# Fitting a nanobody to a DUF6894 domain

The site on this Sphingomonas DUF6894 domain-containing protein sets oily and aromatic side chains beside acidic ones. A binder has to cover the greasy surface without stranding charged groups away from water.

The target sequence is MSIFYFNLSDHTVDPDDEGTELQSVAEARAQAIMFAGNYLGDNPDLLDEGATFKVQVTDADRKPLFSVVITIDEAGPI

The starting nanobody is QVQLVESGGGLVQAGGSLRLSCAASGRTSIIKAMGWFRQAPGKERESVAAISFLFGVTHYADSVKGRFTISRDNSKNTVYLQMNSLKPEDTAVYYCAATRLLYSYYEEDYDYWGQGTQVTVSS

Computed backbone of the complex, before any changes:
């Protein structure tokens, strides 16, 4: 069991101060993906105008482990 | 140990509304998300709605989307399920559940359960 922190966006608006105790980095990855999907489902306009949505995951020492990054890749004009 | 107590169930006519409450007590600091599940007679228990305590992120089953709203009282360890436009198909025992995980739709990820409250929607 280790504590993981889940932070939204590229900047520190409302950081995760409590953290979440999980069994592994694999579990933290699954949690980040599931959380990001539901957050975007409730807030689909977050990707408007080429914006990027990001969930950064850190270990207990606040060292970055990975991020879930979601963006819309526009196909361009026909 | 975490205890969950549901309230607000009852009998209501189709098209009516009910508000369920779930009060959490005990070692509540370990809870990161709560949800509502329901089980109709002869059916498997299914997820209805969930709320993560991280940023208030919510999820709804497709069958209740737009009719039900899950919410949390920030000053209390209480979550609510506002059920509007009720249909006979919503008749079930409704269970409150809590998890130490940030988020899950899956029943097996919920460690703490209430005893359930009956909701009956008549035609």
């Amino acid at each position: 069991m280790s504590i993981f922190y889940f932070n939204l966006s590229d900047h520190t608006v409302d950081p995760d101060d409590e953290g979440t105790e999980l069994q592994s980095v694999a579990e933290a990855r699954a949690q980040a993906i599931m959380f990001a999907g539901n957050y975007l489902g409730d807030n689909p306009d977050l990707l408007d105008e080429g914006a990027t949505f990001k969930v950064q995951v850190t270990d207990a020492d606040r060292k970055p482990l990975f991020s879930v990054v979601i963006t819309i890749d526009e196909a361009g004009p026909i | 140990q975490v205890q969950l107590v549901e309230s607000g169930g009852g009998l209501v006519q189709a098209g009516g509304s009910l508000r369920l409450s779930c009060a959490a007590s005990g070692r509540t600091s370990i809870i990161k998300a709560m949800g509502w599940f329901r089980q109709a007679p002869g059916k498997e228990r299914e997820s209805v709605a969930a709320i993560s305590f991280l940023f208030g992120v919510t999820h709804y089953a497709d069958s209740v989307k737009g009719r039900f709203t899950i919410s949390r009282d920030n000053s209390k360890n209480t979550v609510y399920l506002q059920m509007n436009s009720l249909k006979p198909e919503d008749t079930a025992v409704y269970y409150c559940a809590a998890t130490r995980l940030l988020y899950s739709y899956y029943e097996e990820d919920y460690d703490y359960w209430g005893q359930g409250t009956q909701v009956t929607v008549s035609s």

Numbering runs sequentially along each chain, not by an antibody scheme. All structures and binding effects here come from calculation, not experiment.

The nanobody's CDR2 loop starts against target L8, D14, D16 and a helix bearing F35. CDR3 follows that helix from Q31 to N38, and CDR1 reaches target E18. Each candidate is made from and compared with the parent sequence, the best design up to that point.

## The loops around target F35

The first candidate changes L to E at position 101 in CDR3, where leucine grazes target L22, E27 and Q31. It is predicted to bind worse and is dropped. No reliable pose emerges, perhaps because a carboxylate is unwelcome near the acidic E27.

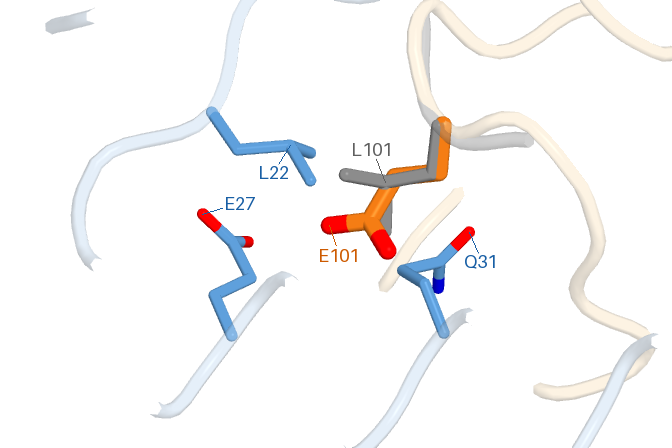
L to E at position 101, laid onto the parent's pose near target L22, E27 and Q31, with the old side chain gray, the new one orange and target residues blue. The close-ups each come from a single predicted structure, whose polar contacts are dashed; the text follows the consensus of the predictions, so the two can differ.

Next come S to Y at position 52 and T to H at position 58, both in CDR2. The serine brushes target F35, and the threonine hydrogen bonds to target D42. The pair is inferior by the score and is set aside. Its placement is uncertain, so crowding at 52 and a lost bond at 58 are only possibilities.

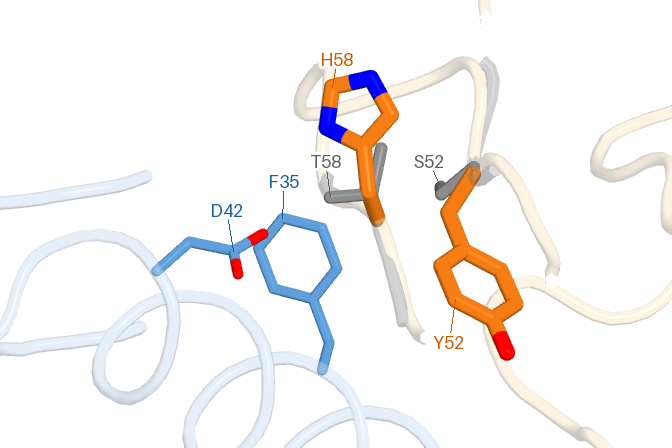
S to Y at position 52 and T to H at position 58, laid onto the parent's pose near target F35 and D42.

Another candidate combines L to D at position 54 with Y to I at position 103. The leucine lies against target D16 and F35; the tyrosine covers target M34 and N38 while its backbone bonds to Q31. A weaker binder is expected, and the parent stays. There is no dependable pose, though aspartate beside target D16 would plausibly be repelled.

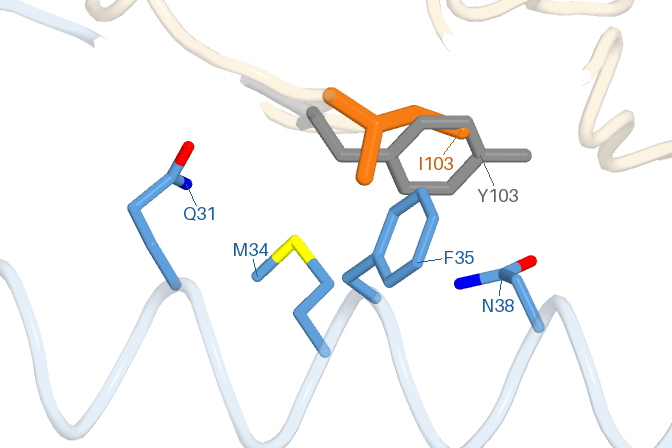
Y to I at position 103, with target Q31, M34, F35 and N38.

The edit F to H at position 55 replaces a CDR2 ring resting on target L8, D14 and F35. This candidate is predicted to bind better and becomes the parent sequence. Histidine contacts target L8, D14, P15 and D16, and hydrogen bonds to D14 and the backbone of F6. A polar ring probably satisfies groups that phenylalanine could only cover. CDR3 also sits differently, with binder Y103 and Y105 now reaching target D42.

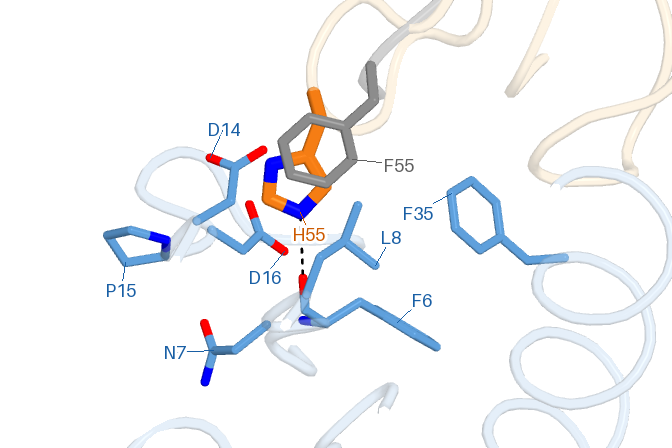
F to H at position 55, with target F6, N7, L8, D14, P15, D16 and F35.

With L to P at position 102, the residue replaced touches target F6, Q31 and F35 and makes a backbone hydrogen bond to Q31. The result is inferior by the score and is discarded. No trustworthy pose forms. Proline lacks a backbone NH and restricts the loop, either of which could disturb that bond.

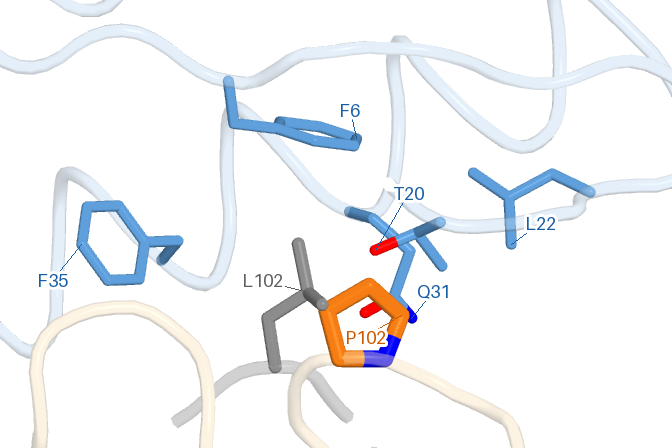
L to P at position 102, with target F6, T20, L22, Q31 and F35.

## Along the target's helix

The next candidate pairs K to T at position 32, in CDR1, with Y to H at position 103. The lysine leans on target T20. The tyrosine now spans target F35, N38 and Y39, bonding to D42 and, through its backbone, to N38. Predicted binding is about level, so the parent is kept. Threonine only skims T20, while histidine retains F35 and N38 but loses Y39 and D42. New contacts elsewhere, including binder V57 with target F35, may compensate.

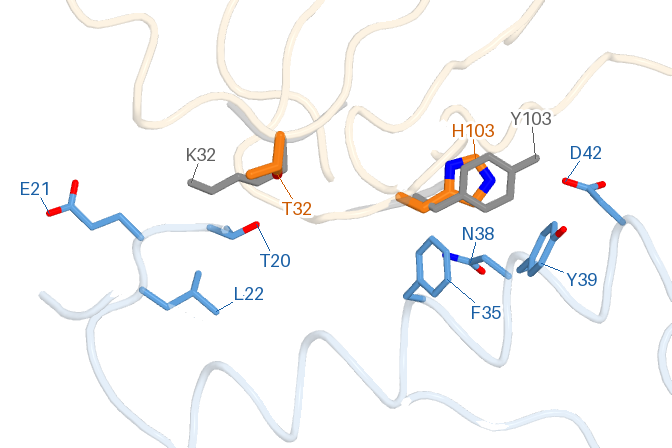
K to T at position 32 and Y to H at position 103, with target T20, E21, L22, F35, N38, Y39 and D42.

Two CDR3 edits follow, R to G at position 100 and Y to R at position 105. The arginine's backbone bonds to target Q31, and the tyrosine rests on target D42 and bonds to its backbone. This is expected to be a stronger binder, and both edits carry forward. Glycine preserves the Q31 bond, the new arginine forms a salt bridge with D42, and binder Y103 settles against D42 too. Charge pairing or a freer loop could help, but their effects are not separated.

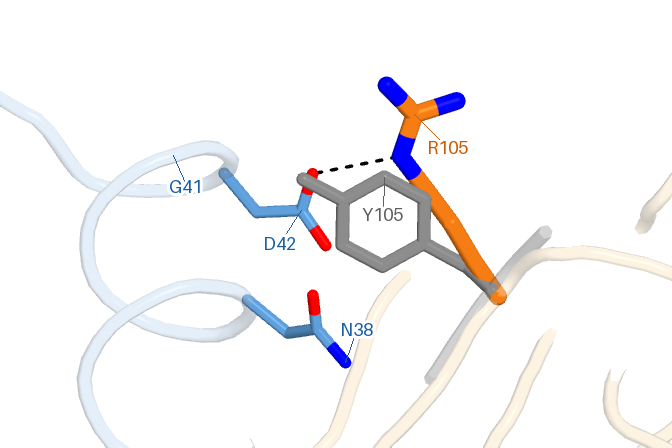
Y to R at position 105, with target N38, G41 and D42.

Then come L to P at position 101, where leucine now contacts target M34, and R to F at position 105, the partner of target D42. The candidate is predicted to bind far worse and is dropped. It finds no convincing pose. Proline may distort CDR3 and phenylalanine cannot pair with an acid, but neither can be blamed alone.

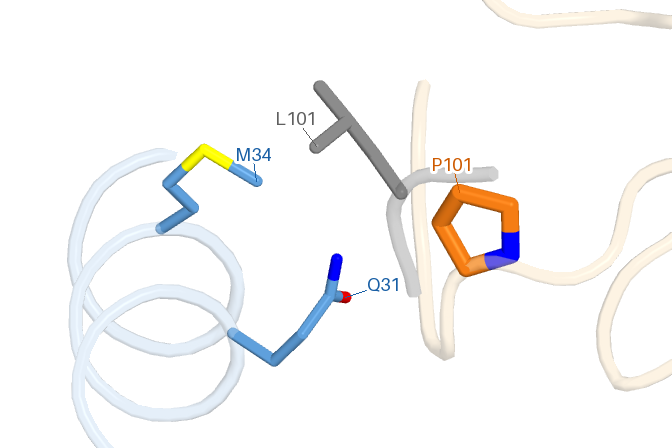
L to P at position 101, with target Q31 and M34.

The single edit L to F at position 54 concerns a leucine nestled among target F6, D16 and F35. It is far inferior by the score, so leucine stays. Phenylalanine touches the same residues, leaving the loss unexplained by contacts. The space may be too tight for a rigid ring.

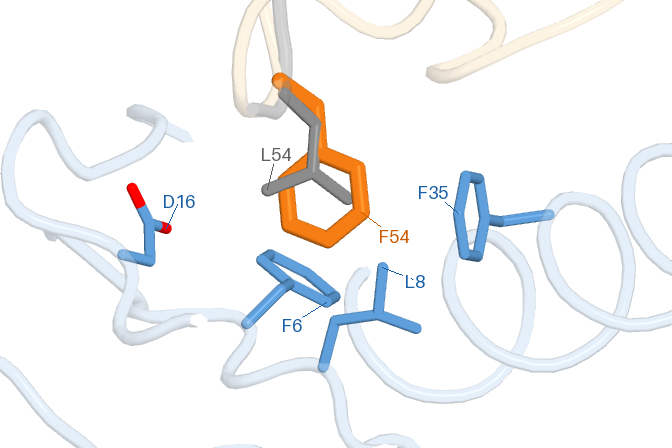
L to F at position 54, with target F6, L8, D16 and F35.

Back in CDR3, L to W at position 101 replaces the leucine lying on target M34. A stronger binder is expected, and it becomes the parent sequence. Tryptophan spreads over target A30, Q31 and M34, likely burying more of the helix surface. Meanwhile binder V57 gains contact with target F35 and binder L102 loses it.

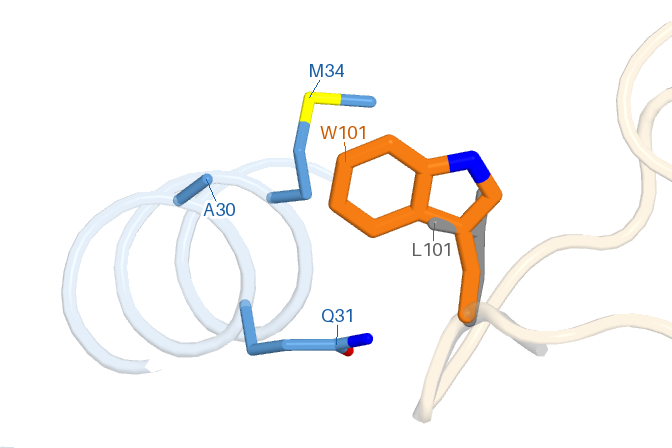
L to W at position 101, with target A30, Q31 and M34.

The edit Y to L at position 103 exchanges a ring that covers target F35, N38, Y39 and D42, with hydrogen bonds to N38 and D42. This candidate is predicted to bind worse and is not kept. Leucine holds F35 and N38 but misses Y39 and D42. Binder R105 gains bonds to N38, while framework R72 loses a salt bridge to target E18. Since histidine was tolerated in a paired edit, a flat ring may matter more than the D42 bond.

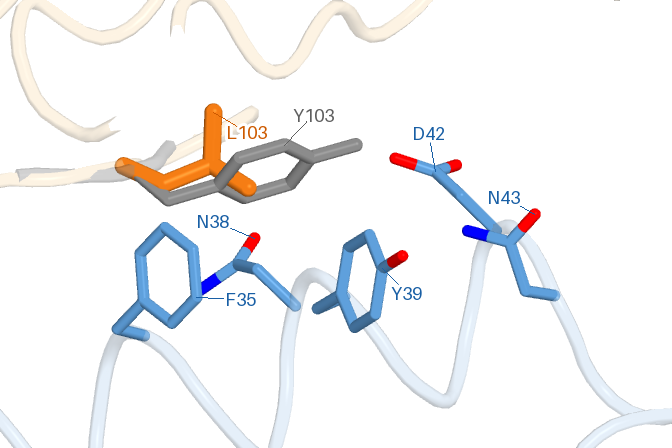
Y to L at position 103, with target F35, N38, Y39, D42 and N43.

With R to P at position 105, the edit falls on the arginine salt-bridged to target D42. The score is essentially unchanged, and arginine is retained. Proline rests against target N38 instead, and binder H59 slips off D42. The salt bridge therefore appears dispensable, or replaceable by other effects.

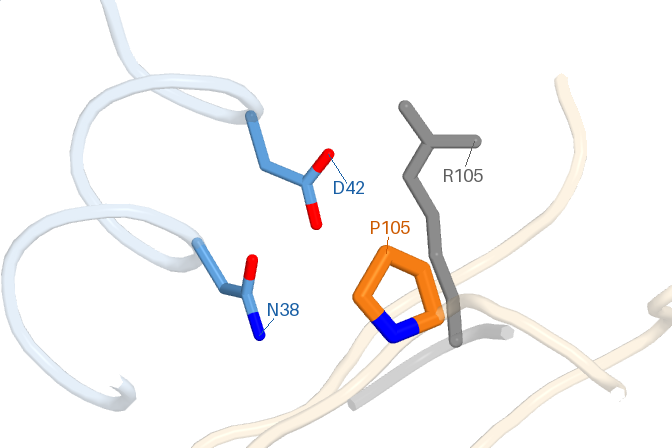
R to P at position 105, with target N38 and D42.

The next candidate joins S to W at position 52, beside target F35, with R to K at position 105, paired with target D42. It is expected to be a much weaker binder and is discarded. Lysine keeps the salt bridge, but tryptophan finds no stable partner. Binder V57 loses F35 and binder H59 loses D42, suggesting that bulk at 52 displaces CDR2, although that edit is not isolated.

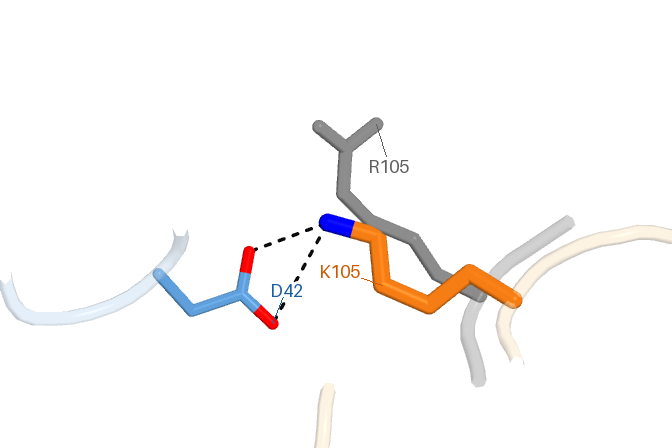
R to K at position 105, with target D42.

## CDR2 and the flanks of the site

Here the edits are H to Y at position 55 and V to P at position 57. Histidine bonds to target D14 and the F6 backbone, and valine touches target F35 and Y39. The pair is inferior by the score, leaving the parent in place. Tyrosine bonds to the backbones of F6, D14 and D16, and proline keeps valine's contacts, but binder R72 loses target E18. Loop strain or the larger ring may outweigh the added hydrogen bonding.

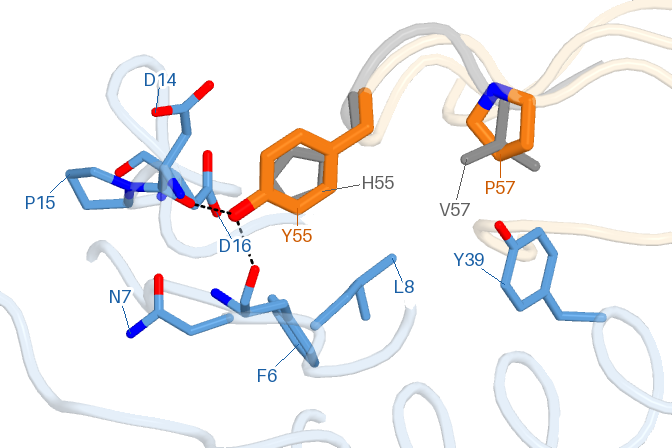
H to Y at position 55 and V to P at position 57, with target F6, N7, L8, D14, P15, D16 and Y39.

Another CDR2 candidate makes F to W at position 53, which hardly reaches target E18, and V to I at position 57, against target F35 and Y39. It is predicted to bind about equally and is not adopted. Both residues repeat the old contacts, so the added bulk seems to find little to cover. Binder K32 loses a bond to the backbone of target E21.

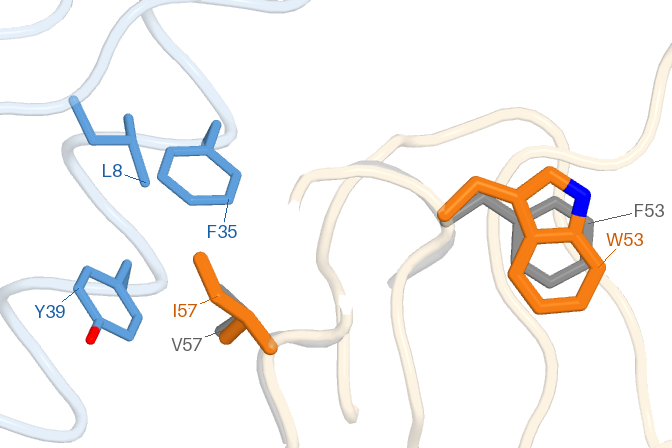
F to W at position 53 and V to I at position 57, with target L8, F35 and Y39.

Next are K to Y at position 32 and G to Y at position 100. Lysine touches target T20 and bonds to the E21 backbone, while glycine's backbone bonds to target Q31. A weaker binder is expected, and neither edit is kept. The tyrosines preserve those bonds and add contact with target L22 and Q31 respectively, yet binder R72 loses target E18. Having less positive charge by this acidic patch may be the cost.

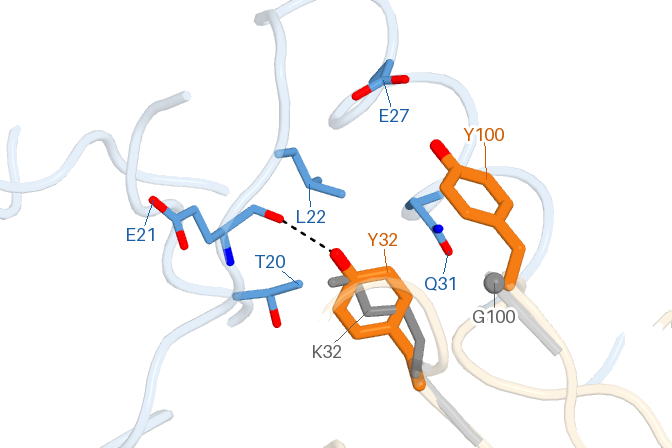
K to Y at position 32 and G to Y at position 100, with target T20, E21, L22, E27 and Q31.

The following candidate carries F to K at position 53, on the fringe of target E18, and L to F at position 102, against target F6 and Q31. It is superior by the score and becomes the parent sequence. Lysine forms a salt bridge with E18, bonds to the backbone of target G19 and lies along T20. Phenylalanine keeps leucine's contacts and adds T20. Either or both may outweigh the losses elsewhere, which include the bond from binder H59 to target D42.

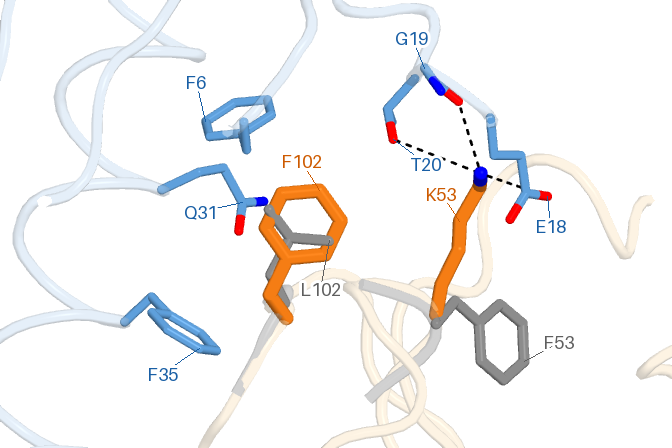
F to K at position 53 and L to F at position 102, with target F6, E18, G19, T20, Q31 and F35.

Now V to I at position 57 appears alone, at the valine touching target F35 and Y39. Predicted binding holds steady, and valine stays. Isoleucine meets the same rings, so its extra carbon apparently adds little.

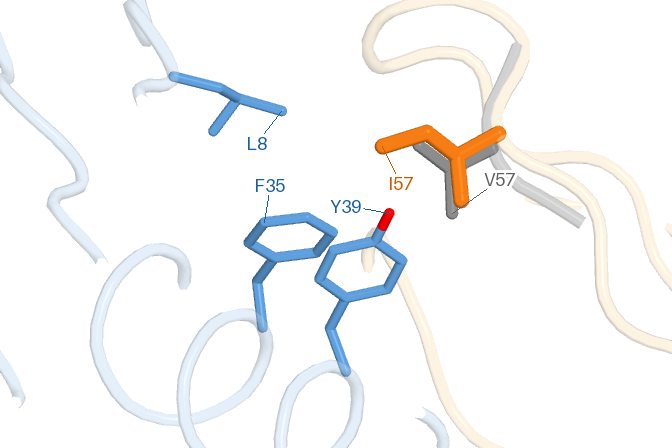
V to I at position 57, with target L8, F35 and Y39.

The edit Y to N at position 103 replaces the tyrosine stretching from target F35 to D42. The candidate is predicted to bind worse and is dropped. Asparagine keeps F35 and N38 but loses Y39 and D42, and binder K53 lets go of target E18 and T20. As with leucine, the missing ring may loosen the fit well beyond this position.

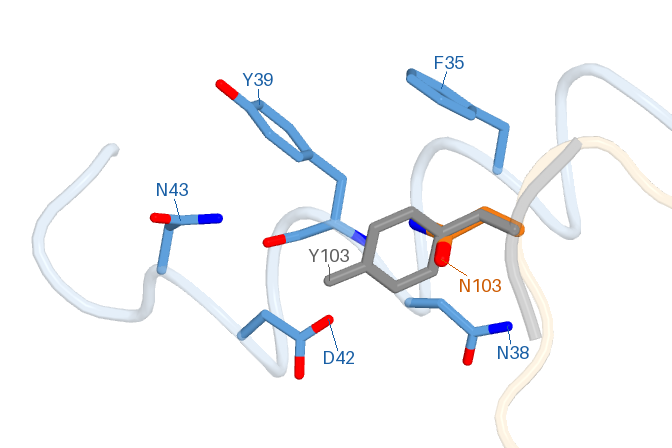
Y to N at position 103, with target F35, N38, Y39, D42 and N43.

## What the target asks of a binder

The best design overall carries K53, H55, G100, W101, F102 and R105. It has a confidently modelled interface and is predicted to bind far better than the starting nanobody.

Its sequence is QVQLVESGGGLVQAGGSLRLSCAASGRTSIIKAMGWFRQAPGKERESVAAISKLHGVTHYADSVKGRFTISRDNSKNTVYLQMNSLKPEDTAVYYCAATGWFYSRYEEDYDYWGQGTQVTVSS

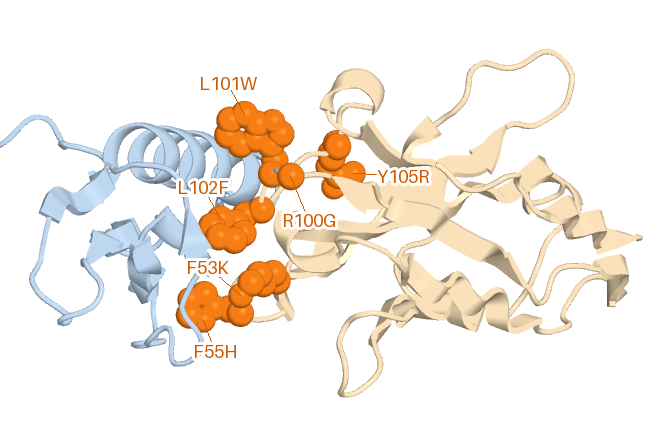
The final complex, with the target pale blue, the binder pale orange and side chains that differ from the start as orange spheres.

The predictions favor aromatic CDR3 side chains along the target's helix: tryptophan at 101 over A30, Q31 and M34, and tyrosine at 103 over F35, N38, Y39 and D42. A hydrophobic residue at 102 covers target F6, while the binder's backbone at 100 and 102 bonds to Q31. In CDR2 they favor leucine at 54 against target F6 and F35, a small polar ring at 55 beside target D14, and valine or isoleucine at 57.

Positive charge appears to suit the acidic rim, where binder K53 and framework K76 pair with target E18 and binder R105 with target D42. The evidence is softer here, since K53 and R105 each arrived with another edit and proline does about as well at 105.

The predictions disfavor glutamate at 101, proline at 102, phenylalanine at 54, and leucine or asparagine at 103. Large rings at 52, aspartate at 54 and proline at 101 are also suspect, though they appear only in paired edits.